Student: The target is uL23, a large ribosomal subunit protein from Mycoplasmatota. Its site spans a helix end, the N-terminal region and the C-terminal tail.

Target sequence: MQITDVLIKPVLTEKSYGIMMSEPKKYTFLVNPKANKNYIKQAFKAIYGVTPTAVNTKIKKPARIRTGSQNPGYSRLEKIAIITVPYGVEVAITGEKPENNESTNSK

Starting nanobody: QVQLQESGGGLVQPGGSLRLSCAASGSTSSILNMGWYRQAPGKQRELVAAIYYRGDELYADSVKGRFTISRDNAKNTVYLQMNSLKPEDTAVYYCTAYSLRDYEFYWGQGTQVTVSS

Computed backbone of the complex, before any changes:
Amino acid sequence: MQITDVLIKPVLTEKSYGIMMSEPKKYTFLVNPKANKNYIKQAFKAIYGVTPTAVNTKIKKPARIRTGSQNPGYSRLEKIAIITVPYGVEVAITGEKPENNESTNSK
Amino acid sequence: QVQLQESGGGLVQPGGSLRLSCAASGSTSSILNMGWYRQAPGKQRELVAAIYYRGDELYADSVKGRFTISRDNAKNTVYLQMNSLKPEDTAVYYCTAYSLRDYEFYWGQGTQVTVSS
């Protein structure tokens, strides 16, 4: 498993948006089910350049999916990570990059 | 959709230097970071260096003090200055860009760096 395969996508729900507005900020991601917390920290740092202070994971077990009622299947195993960043730190997890008018001007 | 064009690889003696370049084109407004990964034969791909939209730099411990990443935002180009090269730096070096729009890394074709006497 490559470090670049660990974070799959952000989870953007009313609940996850709510904790993203808290301090310290928390970001929720769908992650590779085989990734441990240390790998998740490394992957987050590789993408966003910020070392998380905490990672909390939750596994959603496969659930039966009724598809046409004659061929029941299972949902994929999903692992959710709630990633806490240091106080005062914010990362851009969607869309546009945040305004950056501090460090880049010094170069 | 981001396209990456690498250049600057080659053969060099131990202690020598090379400078890699990587130009990004396409949907570049959503790029959060650009950087370099490398893969030696029989090994997993590893992060070498990255530069983030705020200008922060990240280096693998094995290259700190020897490699320097920089960028030219006007050209959407990043550079990797590799000094004091060692045989263990021999690898294919891949330019990468992470897209906030697609939530994925884009990769160049790779450029071979060989450090041998």

Tutor: Structures and binding changes alike are computed predictions, not measurements. Mutations are in the binder, and each mutant is built on and compared with the incumbent, the best design so far. Numbering is sequential along each chain.

Student: Would the R54K, F105H mutant bind better or worse than the start?

Tutor: About the same is predicted, so the start stays. Lys54 in CDR2 loses arginine's salt bridge to target Glu102, while His105 in CDR3 keeps phenylalanine's contacts with target Thr4 and Ile47. That bridge seems dispensable.

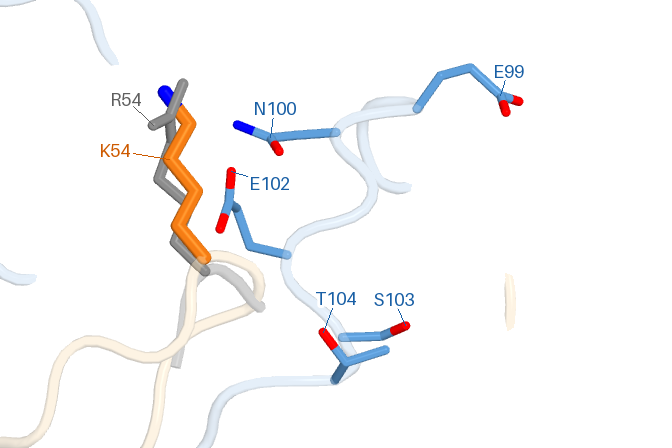
R54K beside target Asn100 and Glu102, with the old side chain gray, the new orange and target residues blue. The close-ups each come from a single predicted structure, whose polar contacts are dashed; some don't hold up in repeat predictions, and the text doesn't count them.

Student: Consider Y52E with L100I. Do they raise, lower or preserve binding?

Tutor: They lower predicted binding sharply, leaving no reliable pose. Binder Tyr52 covers target residues 46 to 49 and hydrogen-bonds to the backbone of target Lys45 and Ala46, while binder Leu100 lies against the tail. A charged glutamate may suit that largely nonpolar helix end poorly, though either mutation could be responsible.

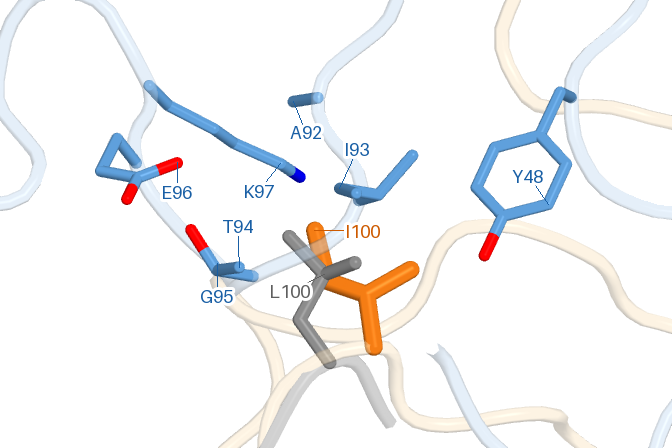
L100I near target Ala92, Ile93 and Gly95.

Student: Which direction does binding move with R54H and F105L?

Tutor: Downward, in the prediction. Binder His54 gives up the salt bridge and only grazes target Tyr48. Binder Leu105 still meets target Thr4 and Ile47, perhaps less snugly than a flat ring, but the contacts don't settle the cause.

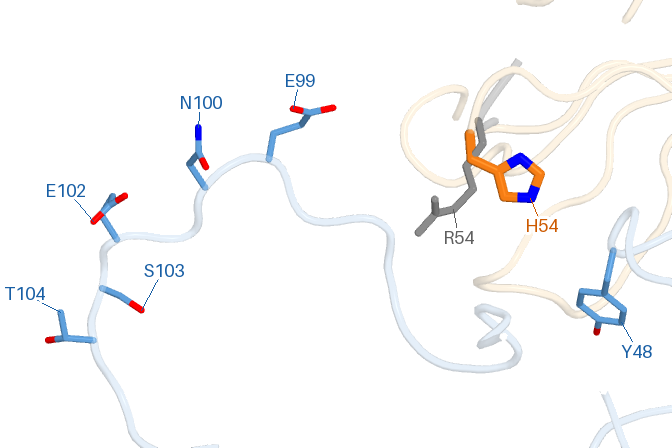
R54H with target Tyr48, Asn100 and Glu102.

Student: Can I order L32M, N33I, Y53V and R54Y without worrying about losing binding?

Tutor: No, predicted binding drops steeply, and the pose is uncertain. In CDR1, Leu32 rests on target Ile47 and Tyr48, and Asn33 makes a hydrogen bond to target Ile47's backbone, which an isoleucine side chain cannot. The CDR2 mutations also replace two residues touching the tail.

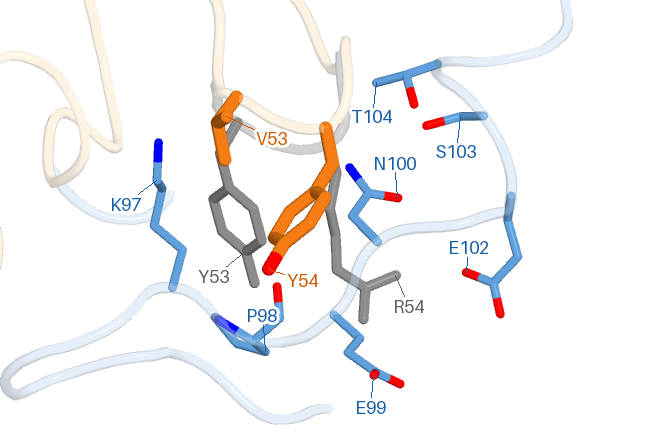
Y53V and R54Y laid onto the earlier pose, near target Lys97, Pro98 and Glu102.

Student: Would T28V, R54F, Y98R and Y103F bind better or worse?

Tutor: Far worse, as modelled, with no dependable pose. In CDR3, Tyr98 touches target Ile47 and Tyr103 touches target Pro10. Putting arginine's charge beside that isoleucine may be costly, but four mutations obscure the cause.

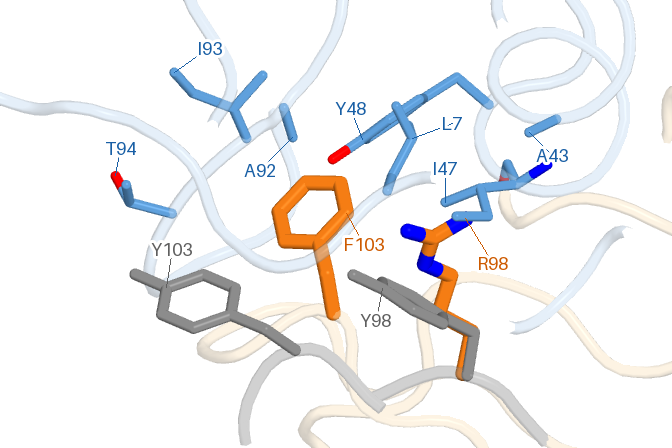
Y103F and Y98R laid onto the earlier pose, near target Ile47 and Ile93.

Student: Consider N33W with L100S. What happens to binding?

Tutor: It is predicted to fall greatly, and no clear placement emerges. Tryptophan may be too bulky for binder Asn33's spot against the target backbone, and serine removes most of the nonpolar surface binder Leu100 offers the tail.

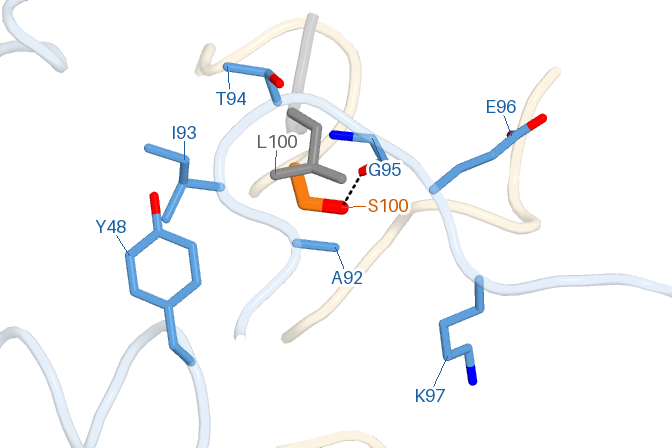
L100S near target Ala92, Ile93 and Lys97.

Student: Which way does binding move with T28I and L32I?

Tutor: Upward, by prediction, making this the incumbent. Binder residue 28 loses its faint touch on target Lys97, and binder Ile32 meets target Ile47 and Tyr48 just as leucine does. Branching nearer the backbone at 32 might steady CDR1, but the contacts don't explain the gain.

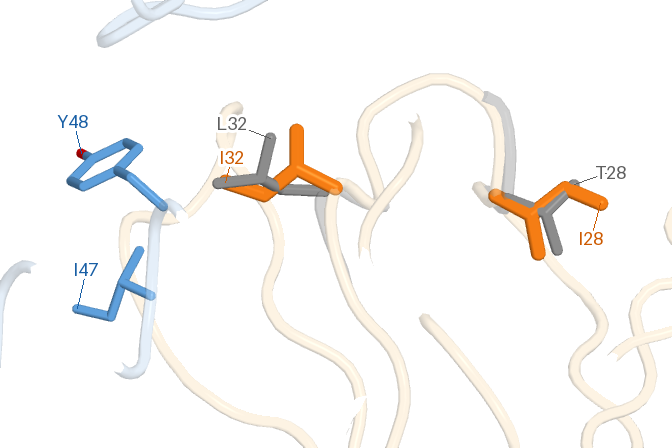
L32I and T28I with target Ile47 and Tyr48, the old binder laid onto the new pose.

Student: Can I order S29L, S30G, Y53R and F105W without losing binding?

Tutor: Yes, binding is expected to improve, and all four carry forward. Binder Trp105 adds target Ala46 to its Thr4 and Ile47 contacts, while the other three have no stable partner. Binder Asn33 gains a backbone hydrogen bond to target Ala46. The larger ring plausibly helps, though it isn't tested alone.

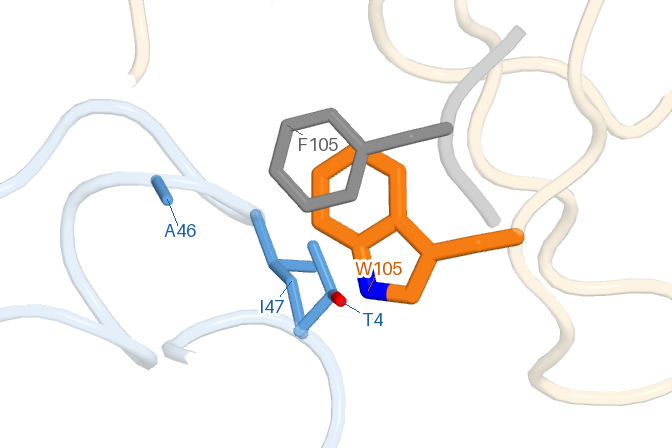
F105W with target Thr4, Ala46 and Ile47.

Student: Would L29S, Y52F, R53S and L100S bind better or worse than this incumbent?

Tutor: Worse, in the prediction. Binder Phe52 still covers the helix end but, lacking the hydroxyl, loses both backbone hydrogen bonds. Binder Ser100 merely brushes target Ile93 and Thr94, where leucine packs. Either loss could matter.

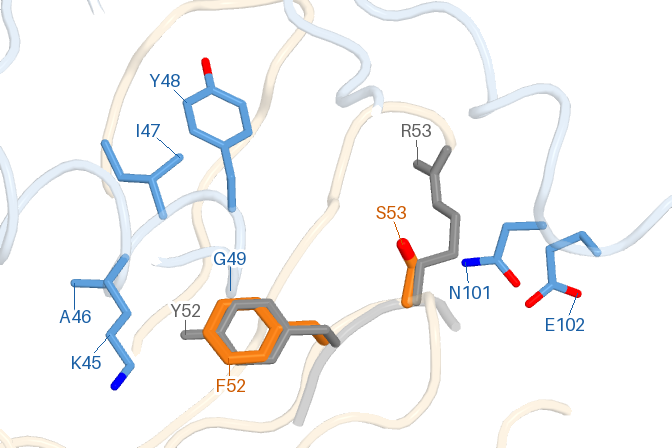
Y52F and R53S with target Lys45, Ala46 and Asn101.

Student: Consider R53E, R54Q, Y98R and L100R. Do they raise, lower or preserve binding?

Tutor: They lower modelled binding greatly. Yet binder Gln54, Arg98 and Arg100 all gain hydrogen bonds to the target backbone, at Tyr48, at Leu7 and Ile8, and at Ala92 respectively. Those bonds may not repay the cost of stripping water from two arginines beside nonpolar residues.

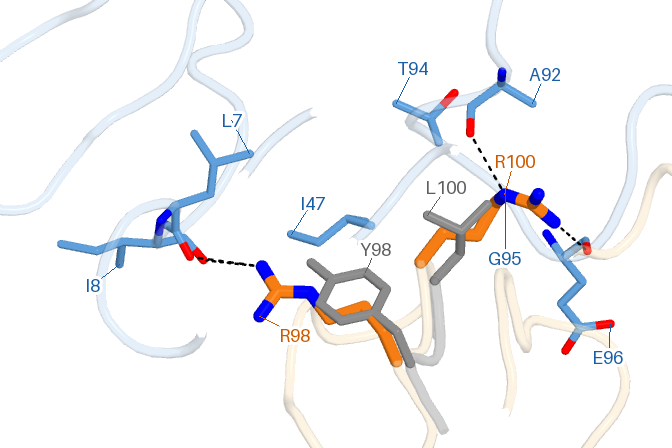
L100R and Y98R with target Leu7, Ile8, Ile47 and Ala92.

Student: Which direction does binding take with N33D and L100W?

Tutor: Steeply downward, as computed, without a trustworthy pose. Binder Asn33 can donate hydrogen bonds to the backbone carbonyls of target Ala46 and Ile47, whereas charged aspartate cannot. Binder Trp100 might also crowd the tail.

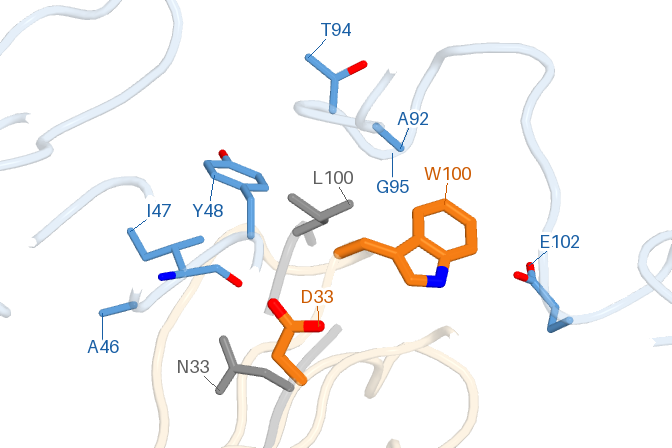
L100W and N33D laid onto the earlier pose, near target Ala46, Ile47 and Thr94.

Student: Can I safely order L29S, I32L, R53Y and W105F?

Tutor: No, predicted binding drops with these reversions. Binder Phe105 and Asn33 both lose target Ala46, although binder Tyr53 picks up target Ala92, Lys97 and Pro98. This suggests the helix end matters more than extra tail contact.

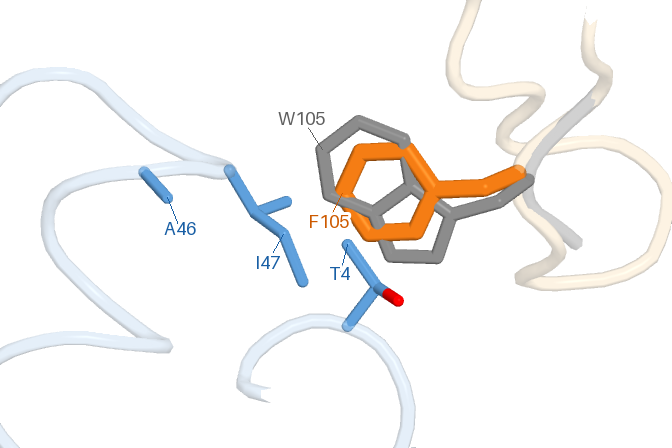
W105F with target Thr4, Ala46 and Ile47.

Student: Would the N33D, L58I, Y98W, L100F mutant bind better or worse?

Tutor: Far worse is predicted, in a different pose. Binder Asp33 loses the backbone bonds, binder residue 58 moves from target Lys45 to Leu12, and binder Phe100 leaves the tail to join Trp98 on target Ile47. The original fit apparently cannot accommodate this combination.

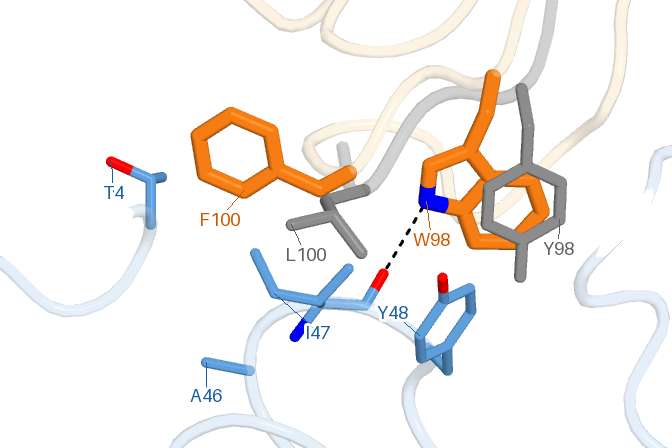
L100F and Y98W with target Ile47 and Tyr48, the old binder laid onto the new pose.

Student: Consider I32V with L100F. Is binding raised, lowered or preserved?

Tutor: Lowered, in the model. Binder Val32 keeps target Ile47 and Tyr48 with one carbon fewer, while binder residue 100 shifts from target Ile93 and Thr94 to Thr94 and Gly95. Both remain hydrophobic, so shape probably matters.

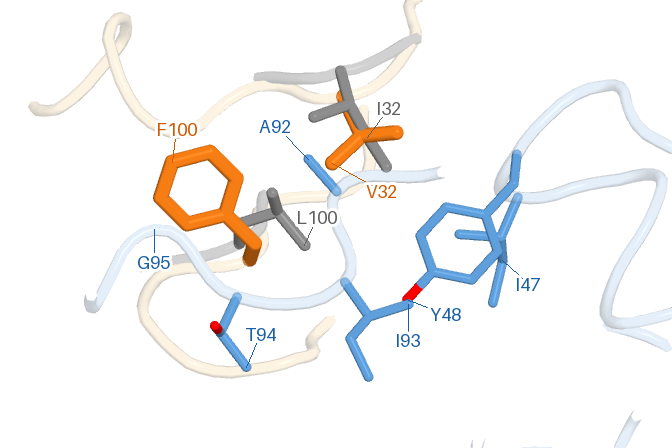
L100F and I32V with target Ile47, Tyr48 and Thr94.

Student: Which direction does binding move with M34R and D56N?

Tutor: Upward, by prediction, so this becomes the incumbent. Asn56 in CDR2 hydrogen-bonds to target Gly49's backbone, where aspartate has no lasting contact, perhaps because the amide supplies a donor. Binder residue 34 stays off the target, but an indirect contribution remains possible.

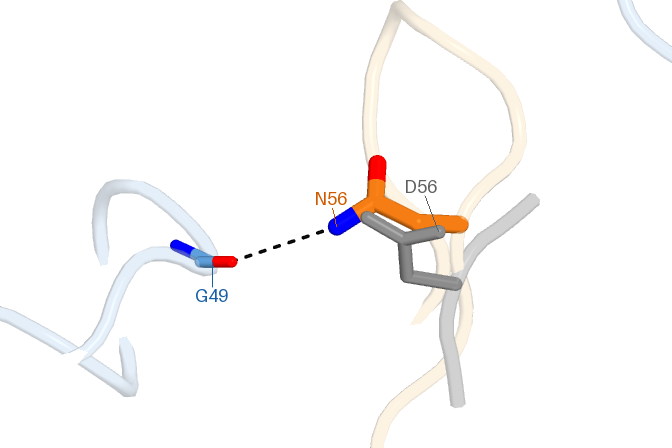
D56N with target Gly49.

Student: Can I order N33P and Y103F without risking binding?

Tutor: No, a large drop is predicted. Binder Phe103 retains target Lys9, Pro10 and Thr94, but binder Pro33 trades two backbone hydrogen bonds for simple contact with target Ile47. Proline has no donor and constrains the chain, making it the likelier cause.

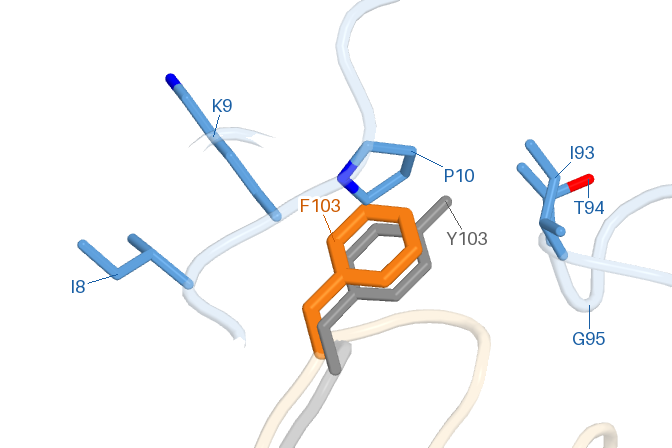
Y103F with target Lys9, Pro10 and Thr94.

Student: Would N33Q with W105E bind better or worse?

Tutor: Far worse, as predicted, with the pose unresolved. Glutamine keeps binder Asn33's amide but may overreach. Glutamate puts a charge where binder Trp105 covers target Thr4 and Ile47 and hydrogen-bonds to that threonine's backbone.

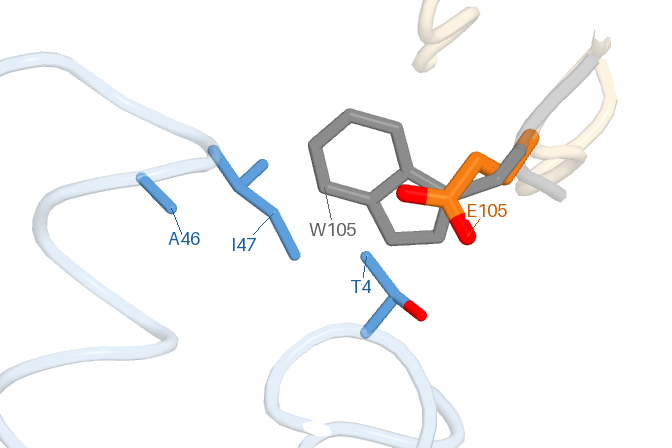
W105E laid onto the earlier pose, near target Thr4 and Ile47.

Student: Consider N33R, G55H, L58N and Y103I. What do they do to binding?

Tutor: They cut predicted binding heavily, and no convincing pose appears. Binder Asn33's compact amide goes, as do the leucine against target Lys45 and the ring against target Pro10. Binder Gly55 has no regular contact but may help CDR2 turn. These effects can't be separated.

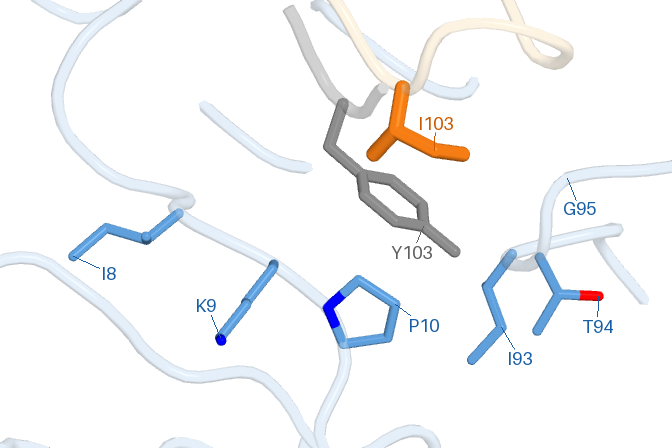
Y103I laid onto the earlier pose, near target Lys9, Pro10 and Thr94.

Student: Which design is best overall?

Tutor: The one carrying T28I, S29L, S30G, L32I, M34R, Y53R, D56N and F105W, predicted to bind far better than the start, with a confidently modelled interface.

Its sequence: QVQLQESGGGLVQPGGSLRLSCAASGSILGIINRGWYRQAPGKQRELVAAIYRRGNELYADSVKGRFTISRDNAKNTVYLQMNSLKPEDTAVYYCTAYSLRDYEWYWGQGTQVTVSS

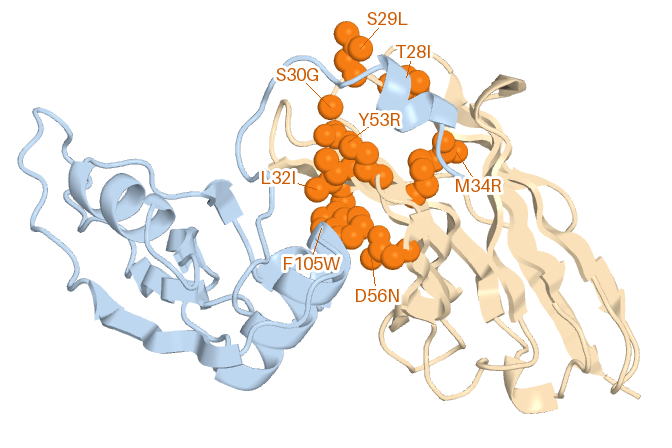
The final complex, with the target pale blue, the binder pale orange and side chains differing from the start as orange spheres.

Student: What does this target want from a binder?

Tutor: The predictions favor neutral hydrogen-bond donors facing the backbone of target residues 45 to 49, supplied by binder Asn33, Tyr52 and Asn56. They favor nonpolar and aromatic packing around target Ile47, from binder Ile32, Tyr52, Tyr98 and Trp105, the last also covering target Thr4. Alongside, binder Leu100 suits target Ile93 and Thr94, and a ring at binder position 103 covers target Pro10.

They disfavor replacing binder Asn33 or Leu100, or placing charge at binder positions 52, 98 or 105, although those mutations always come with others. Extra hydrogen bonds or tail contacts appear to be poor compensation for disturbing that central fit.